# Tracing side-chain swaps in a minibinder against QueE

The starting design was a helical minibinder of 88 residues with no well-defined placement on its target, 7-carboxy-7-deazaguanine synthase (QueE) from Hyperthermus butylicus. Every structure and change in binding described here was computed by a predictive model, not measured.

Target sequence: MSRSARRKTSALNTVLRVVEVFASIQGEGPFTGTYSVFVRLAGCNLRCPFCDTRYAWSLEAGKPLGVEELVEEIARYEPSLVVITGGEPLLQRHPLNSLVEGLESLGLRVQLETNGILPAPARDEQLWRVYHVVSPKDVPVRVPGAKLHPSWVDYARATGRAWFKFLVANEQHVREVAEYVAKLGIPRSRVYIMPLTPEKLDMKELLELHSRIASLAVKWRLNFSPRLHLLVQLP

Starting binder sequence: SDEFKKRFEEVVRKMEELARRYLETGDEKYLEEALRLAEEAVRLARESGDPELISEALNLLAIVLFLLGRFEEADRVLEEAMKIWEEH

Predicted complex (target, then binder):
Amino acid sequence: MSRSARRKTSALNTVLRVVEVFASIQGEGPFTGTYSVFVRLAGCNLRCPFCDTRYAWSLEAGKPLGVEELVEEIARYEPSLVVITGGEPLLQRHPLNSLVEGLESLGLRVQLETNGILPAPARDEQLWRVYHVVSPKDVPVRVPGAKLHPSWVDYARATGRAWFKFLVANEQHVREVAEYVAKLGIPRSRVYIMPLTPEKLDMKELLELHSRIASLAVKWRLNFSPRLHLLVQLP
Amino acid sequence: SDEFKKRFEEVVRKMEELARRYLETGDEKYLEEALRLAEEAVRLARESGDPELISEALNLLAIVLFLLGRFEEADRVLEEAMKIWEEH
Repeated sequence: MSRSARRKTSALNTVLRVVEVFASIQGEGPFTGTYSVFVRLAGCNLRCPFCDTRYAWSLEAGKPLGVEELVEEIARYEPSLVVITGGEPLLQRHPLNSLVEGLESLGLRVQLETNGILPAPARDEQLWRVYHVVSPKDVPVRVPGAKLHPSWVDYARATGRAWFKFLVANEQHVREVAEYVAKLGIPRSRVYIMPLTPEKLDMKELLELHSRIASLAVKWRLNFSPRLHLLVQLP
Repeated sequence: SDEFKKRFEEVVRKMEELARRYLETGDEKYLEEALRLAEEAVRLARESGDPELISEALNLLAIVLFLLGRFEEADRVLEEAMKIWEEH
């Protein structure tokens, strides 16, 4: 790249639109229970009816933050894991790669949460080296336009750094997930089923749903993901 | 039906390659061409009458619009995709 093109690219790579930064526990997936800092990026390419973070859908919901400032803010928490989420973080892919570079230079471990519609990282991206929890929305809940990009399966095989997490409400949903992952060649060890929580559940209902879905995970020989932060009432 | 799907997939592949070049270079020219291809994908999907293809094409268009900074258009496209889903 010419120096002029590099300066233009660098400006785009140094700012992220961020909704919130906060410390909590990773409540879902393979890193459940880890002391984490969450970075919620603005913008989403889906409008899921069950989304519990609708406030992050529009890019306008985010405030521009410099990547270097953001790295410093995150580091002050001394996290065991940095969880990059959103909306859909891969919509801000260029500056996201810069953030990952900064976090890795400090020895911080990074996990990305994505709906998997945009392609998996290329080998020359900083995102290639981080962990990914991919939550396809085309099965079983069938959100419009939510087709999983096939590169995620290839990436998972090549790197071992991706897992697939599916929202389910009942056994029919689990059957659909099992058929879907078998068709795509995703091994069961990389698959998590997680309770699809309705808008409002009291604690008893939430525990009953967790119990039901966990029992189905055992029956179908799949991994179970809680929504632990909901059970312990953390953000 | 099968011919529309083949043409659709070819257009999508070209669009994805341009988006990848944008990610590598930051050159918005690649996104502008990707926009043309995303709009073509929407036309092909609508001609097919297949709600799944239409929804997929609209999602791809929304992604390109979002990356171009055309957020209000992207939101409208995503709302259309949701309406199609609710009807089916």

Each variant was compared with the parent sequence, the best design at that point. QueE residues are marked as the target's, and all others belong to the binder.

## Variant 1: I19, E23 and M78

Swapping A to I at position 19, L to E at position 23 and L to M at position 78 left predicted binding just as poor. Neither design had a reliable placement, so no contacts could be compared. The start remained the parent sequence.

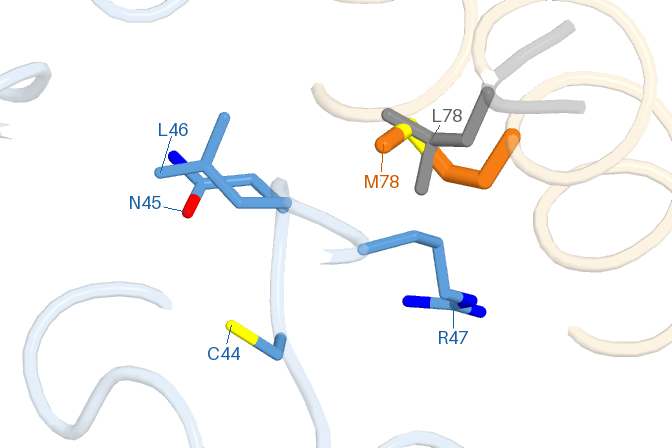
L to M at position 78, with the old side chain gray, the new one orange and target C44, N45, L46 and R47 blue. Each close-up shows one of several predicted models, with close polar atoms joined by dashes; the text goes by what most predictions agree on, which may be fewer bonds.

## Variant 2: I19, Y20 and E23

With A to I at position 19, R to Y at position 20 and L to E at position 23, the design was predicted to bind better. Its placement remained uncertain, so contacts could not explain the gain. All three helix 1 swaps were kept.

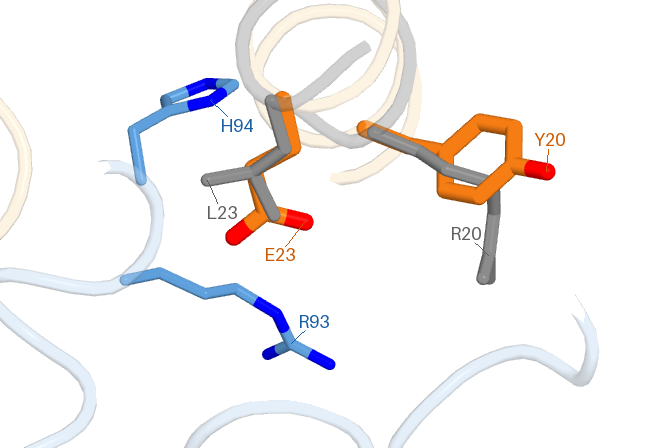
L to E at position 23 and R to Y at position 20, with target R93 and H94.

## Variant 3: R20 and W67

Y to R at position 20 and L to W at position 67 improved predicted binding. A defined pose emerged, with W67 on helix 3 against target L118 and the restored R20 making no lasting contact. Covering that leucine may have helped, although neither swap was tested alone. Both were carried forward.

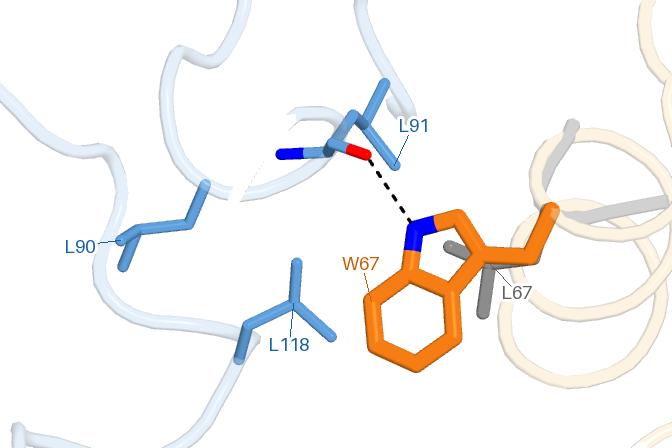
L to W at position 67, with target L90, L91 and L118.

## Variant 4: D68 and E85

The variant with L to D at position 68 and W to E at position 85 was predicted to bind worse. L68 had lacked a stable target partner, but W85 had rested on target P144, and the pose now became uncertain. Glutamate was probably a poor substitute for an aromatic ring against proline, though D68 may also have disturbed its helix. Both were dropped.

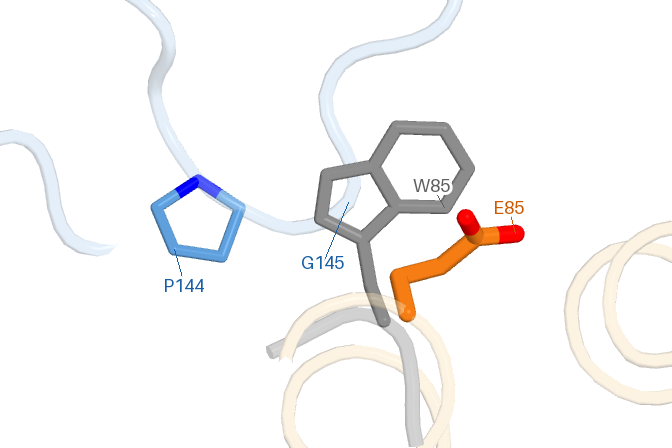
W to E at position 85, with the old binder overlaid on the new pose beside target P144 and G145.

## Variant 5: L67 and W71

Changing W to L at position 67 and F to W at position 71 gave better predicted binding and a new parent sequence. W71 lay against target L59, as F71 had. The binder shifted: positions 63 and 67 left target L118, and M82 moved from target P49 to target W57. A large ring at position 67 was evidently dispensable here.

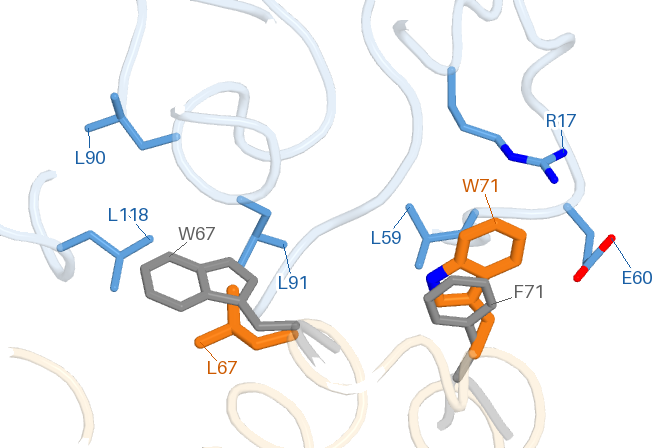
F to W at position 71 and W to L at position 67, with target R17, L59, E60 and L118.

## Variant 6: L59 and F71

N to L at position 59 with W to F at position 71 was predicted to bind far worse, and was discarded. The binder's N59 had hydrogen-bonded to the backbone of target P144, which a leucine side chain cannot do. That loss, alongside the smaller ring at position 71, may explain why the pose became unreliable.

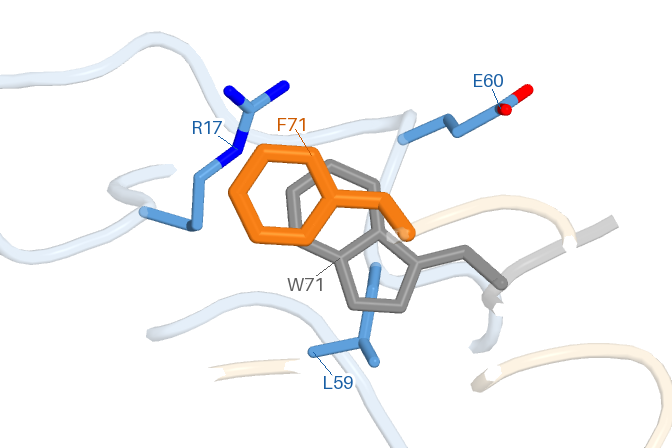
W to F at position 71, with target R17, L59 and E60.

## Variant 7: L20 and F71

Predicted binding worsened after R to L at position 20 and W to F at position 71. Neither residue at position 20 held a target contact, and F71 still met target L59, so the contacts offered no clear cause. The parent sequence stood.

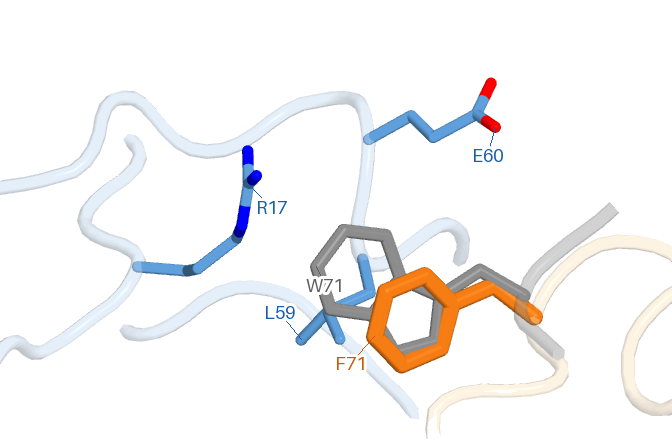
W to F at position 71, beside target R17, L59 and E60.

## Variant 8: Y67 and F71

Combining L to Y at position 67 with W to F at position 71 made predicted binding far worse. The binder no longer settled in a clear position. L67 had made no persistent target contact, and the bulkier W67 had earlier coexisted with F71, so size alone seemed an unlikely explanation. Neither swap was kept.

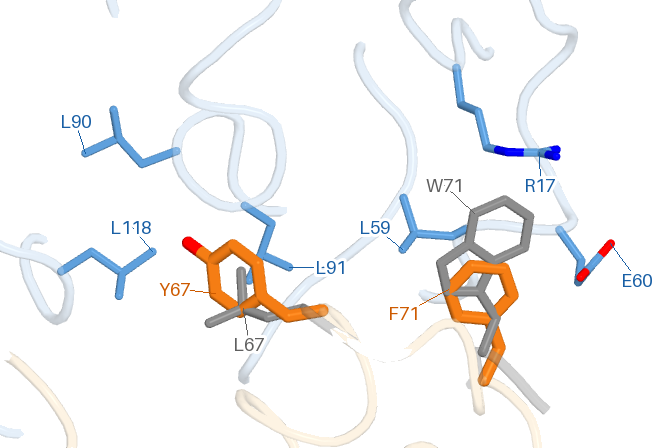
W to F at position 71 and L to Y at position 67, with target L59, L91 and L118.

## Variant 9: G62, Y65 and F71

A variant carrying A to G at position 62, L to Y at position 65 and W to F at position 71 was predicted to bind far worse and was set aside. Its placement was uncertain, although A62 and L65 had not steadily engaged the target. Flexible glycine and bulky tyrosine may have disrupted the binder's own fold around helix 3.

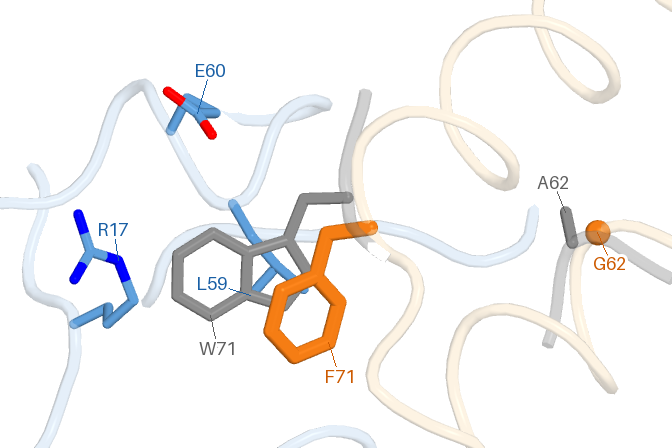
W to F at position 71 and A to G at position 62, with target R17, L59 and E60.

## Variant 10: F71 and Y85

After W to F at position 71 and W to Y at position 85, the design was predicted to bind better. W85 had covered target P49, V143 and P144. Y85 retained target P144 and hydrogen-bonded to the backbone of target R142, while F71 stayed on target L59.

The pose also moved. E16 gained a hydrogen bond to target H149, I63 met target L91 and L118, and M82 left target W57. The benefit may have come from this wider rearrangement. Both swaps entered the parent sequence.

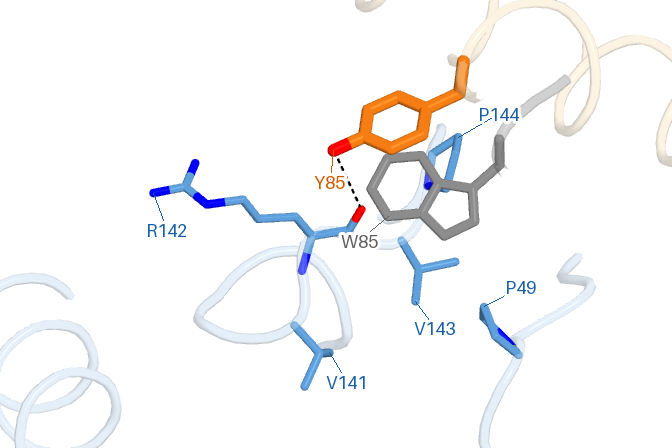
W to Y at position 85, with target P49, R142, V143 and P144.

## Variant 11: Q68, D70 and W85

L to Q at position 68, R to D at position 70 and Y to W at position 85 left predicted binding slightly worse. W85 preserved the contacts of Y85 and added target P49, while positions 68 and 70 had no regular target partners before or after. The small decline went unexplained, and the swaps were dropped.

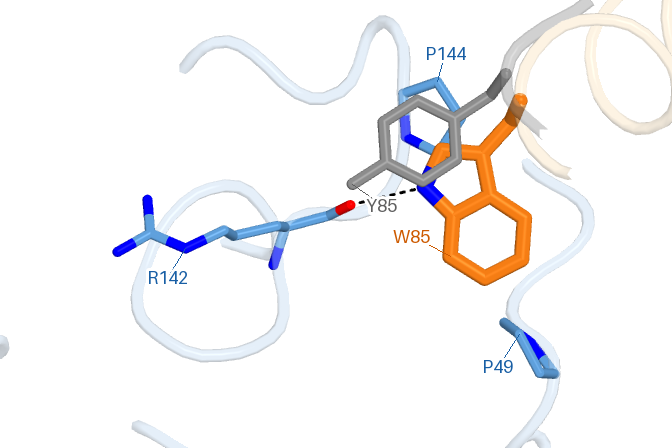
Y to W at position 85, with target P49, R142 and P144.

## Variant 12: I78, Y81 and M85

The combination of L to I at position 78, A to Y at position 81 and Y to M at position 85 was predicted to bind worse and was not kept. I78 still met target N45 and R47. Where A81 had grazed target P144, Y81 lay against it and hydrogen-bonded to the backbone of target N45. F66 also reached target G43.

However, M85 kept target P144 without the backbone bond to target R142, E16 lost target H149, and S55 left target P144. These losses may have outweighed the new contacts.

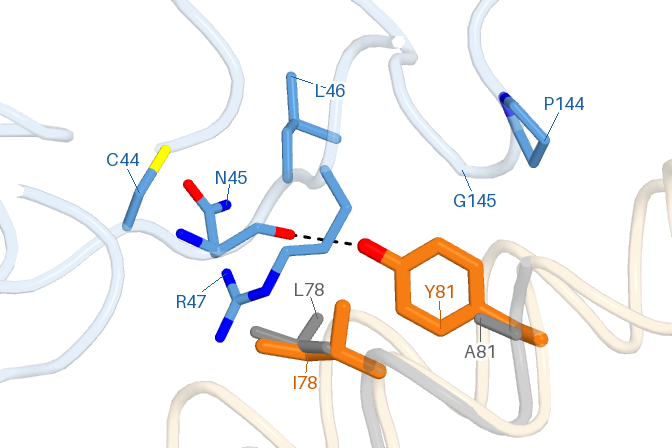
L to I at position 78 and A to Y at position 81, with target N45, R47 and P144.

## Variant 13: L82 and W85

Swapping M to L at position 82 and Y to W at position 85 worsened predicted binding. L82 kept target R47 and P49 but traded target P144 for target W57. W85 covered target P49 and P144 without bonding to target R142.

In the shifted pose, N59 met target P144, I63 left target L91 and L118 for target I117, and E16 lost target H149. Branched leucine perhaps fitted less well than flexible methionine. The parent sequence was retained.

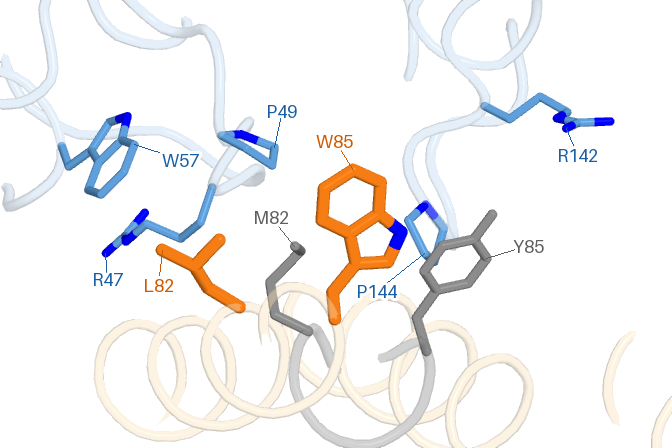
M to L at position 82 and Y to W at position 85, with target R47, P49, W57 and P144.

## Variant 14: D56 and W85

With E to D at position 56 and Y to W at position 85, the binder was predicted to bind far worse. E56 had only brushed target G145 and K147, whereas D56 sat against target G145 and hydrogen-bonded to its backbone. W85 kept the bond to target R142 and touched more of that loop. These richer contacts did not explain the drop, and both swaps were rejected.

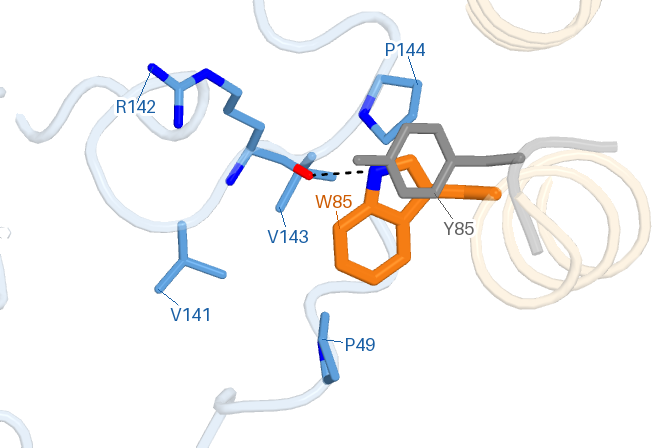
Y to W at position 85, with target P49 and V141 through P144.

## Variant 15: E13, Y16 and W85

Together, R to E at position 13, E to Y at position 16 and Y to W at position 85 improved predicted binding, and all were adopted. Position 13 had no steady partner on the target either way. E16 had hydrogen-bonded to target H149, whereas Y16 lay against target P119 and H149 and bonded to the backbone of target I117. Tyrosine plausibly suited this patch by offering both a ring and a hydroxyl.

W85 may also have contributed, spreading over target P49, R142, V143 and P144 while keeping its predecessor's backbone bond.

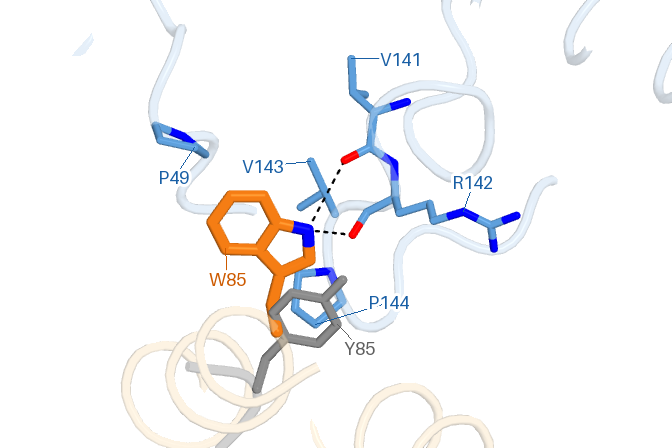
Y to W at position 85, beside target P49, R142, V143 and P144.

## Variant 16: H55

The single swap of S to H at position 55 made predicted binding worse. S55 had rested on target P144, and H55 added hydrogen bonds to the backbone of target P144 and G145. Y22 and E23 also reached target H94. But N59 left target G145, M82 left target P144, and E72 approached the likewise negative target E60. The larger side chain apparently gained locally at a cost elsewhere, and serine stayed.

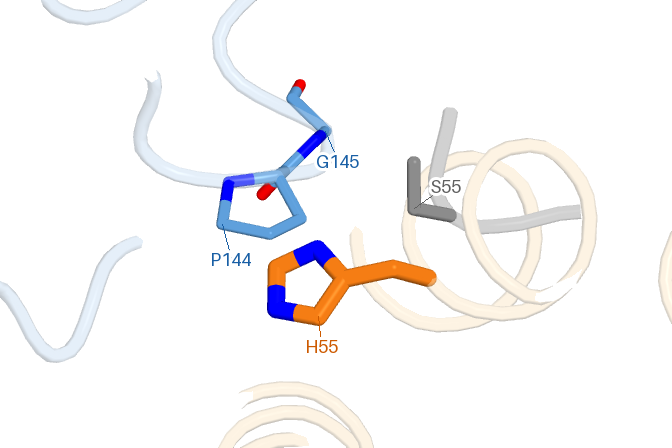
S to H at position 55, with target P144 and G145.

## Variant 17: R13, E16 and K68

The design with E to R at position 13, Y to E at position 16 and L to K at position 68 was predicted to bind worse. E16 merely skimmed target H149, losing tyrosine's packing and backbone bond. Positions 13 and 68 still lacked stable target contacts, making position 16 the likeliest cause. The parent sequence was unchanged.

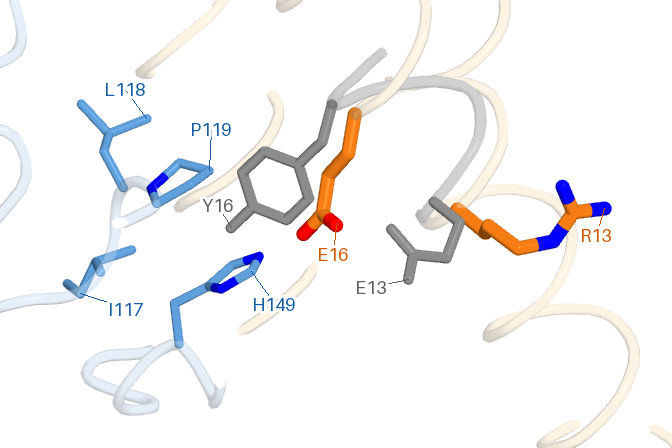
Y to E at position 16 and E to R at position 13, with target I117, P119 and H149.

## Variant 18: R13, E16 and W52

E to R at position 13, Y to E at position 16 and E to W at position 52 gave far worse predicted binding. W52 reached target R142 and P144, where E52 had made no lasting contact. This apparently could not offset losing the Y16 contacts, losing E23's packing against target R93, and bringing E72 near target E60. None was kept.

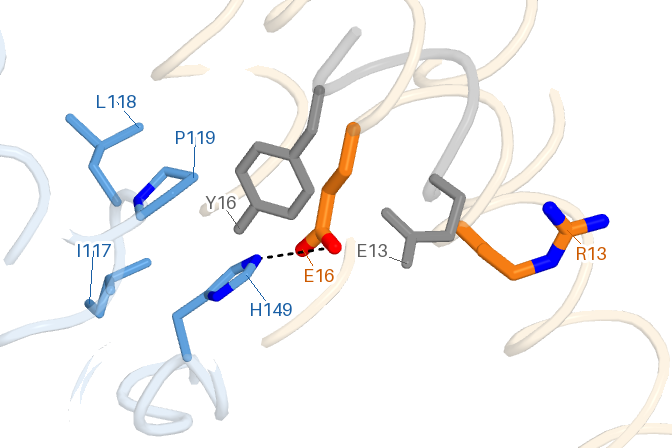
Y to E at position 16 and E to R at position 13, beside target I117, L118, P119 and H149.

## Variant 19: D70 and W71

With R to D at position 70 and F to W at position 71, the design was predicted to bind better, and both swaps were kept. F71 had touched target L59, while W71 extended across target R17, L59 and E60, although W85 lost its backbone bond to target R142. The broader ring was a plausible source of the gain. Loop position 70 held no target contact before or after, but its charge reversal may also have mattered.

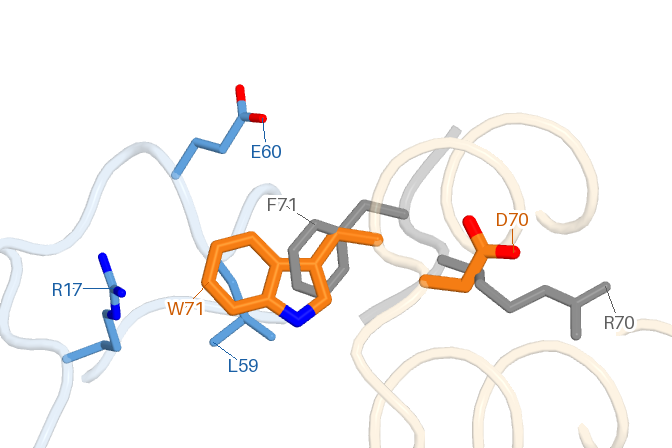
F to W at position 71 and R to D at position 70, with target R17, L59 and E60.

## The final design

Variant 19 was the best overall, predicted to bind far better than the start and modelled with a confident interface. It differed from the start by E13, Y16, I19, E23, D70 and W71.

Final binder sequence: SDEFKKRFEEVVEKMYELIRRYEETGDEKYLEEALRLAEEAVRLARESGDPELISEALNLLAIVLFLLGDWEEADRVLEEAMKIWEEH

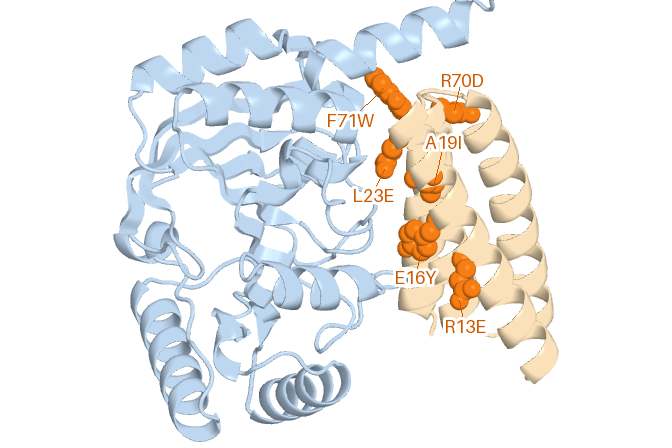
The final complex, with the target pale blue, the binder pale orange and side chains that differ from the start as orange spheres.

## What this target wants from a binder

The predictions favored aromatic side chains at separate sites: tyrosine at position 16 for target I117, P119 and H149, tryptophan at position 71 over target L59, and tryptophan or tyrosine at position 85 against target P144. Phenylalanine at position 71 served in some backgrounds.

Between these sites, the favored design used nonpolar side chains: I63 and F66 around target L91, and L78 and M82 along target R47. Acidic E23 and D75 formed salt bridges with target R93 and R47, respectively, and small S55 fitted against target P144. I63, F66 and D75 were never varied, so their roles rested on the modelled structure alone.

The predictions disfavored histidine at position 55. They also went against variants that removed the ring at position 16 or 85, shortened E56, put leucine at position 59 or 82, or placed glycine and extra bulk in helix 3, though these swaps all came in combinations. Extra local contacts were not enough, and often accompanied worse predicted binding when contacts elsewhere were lost.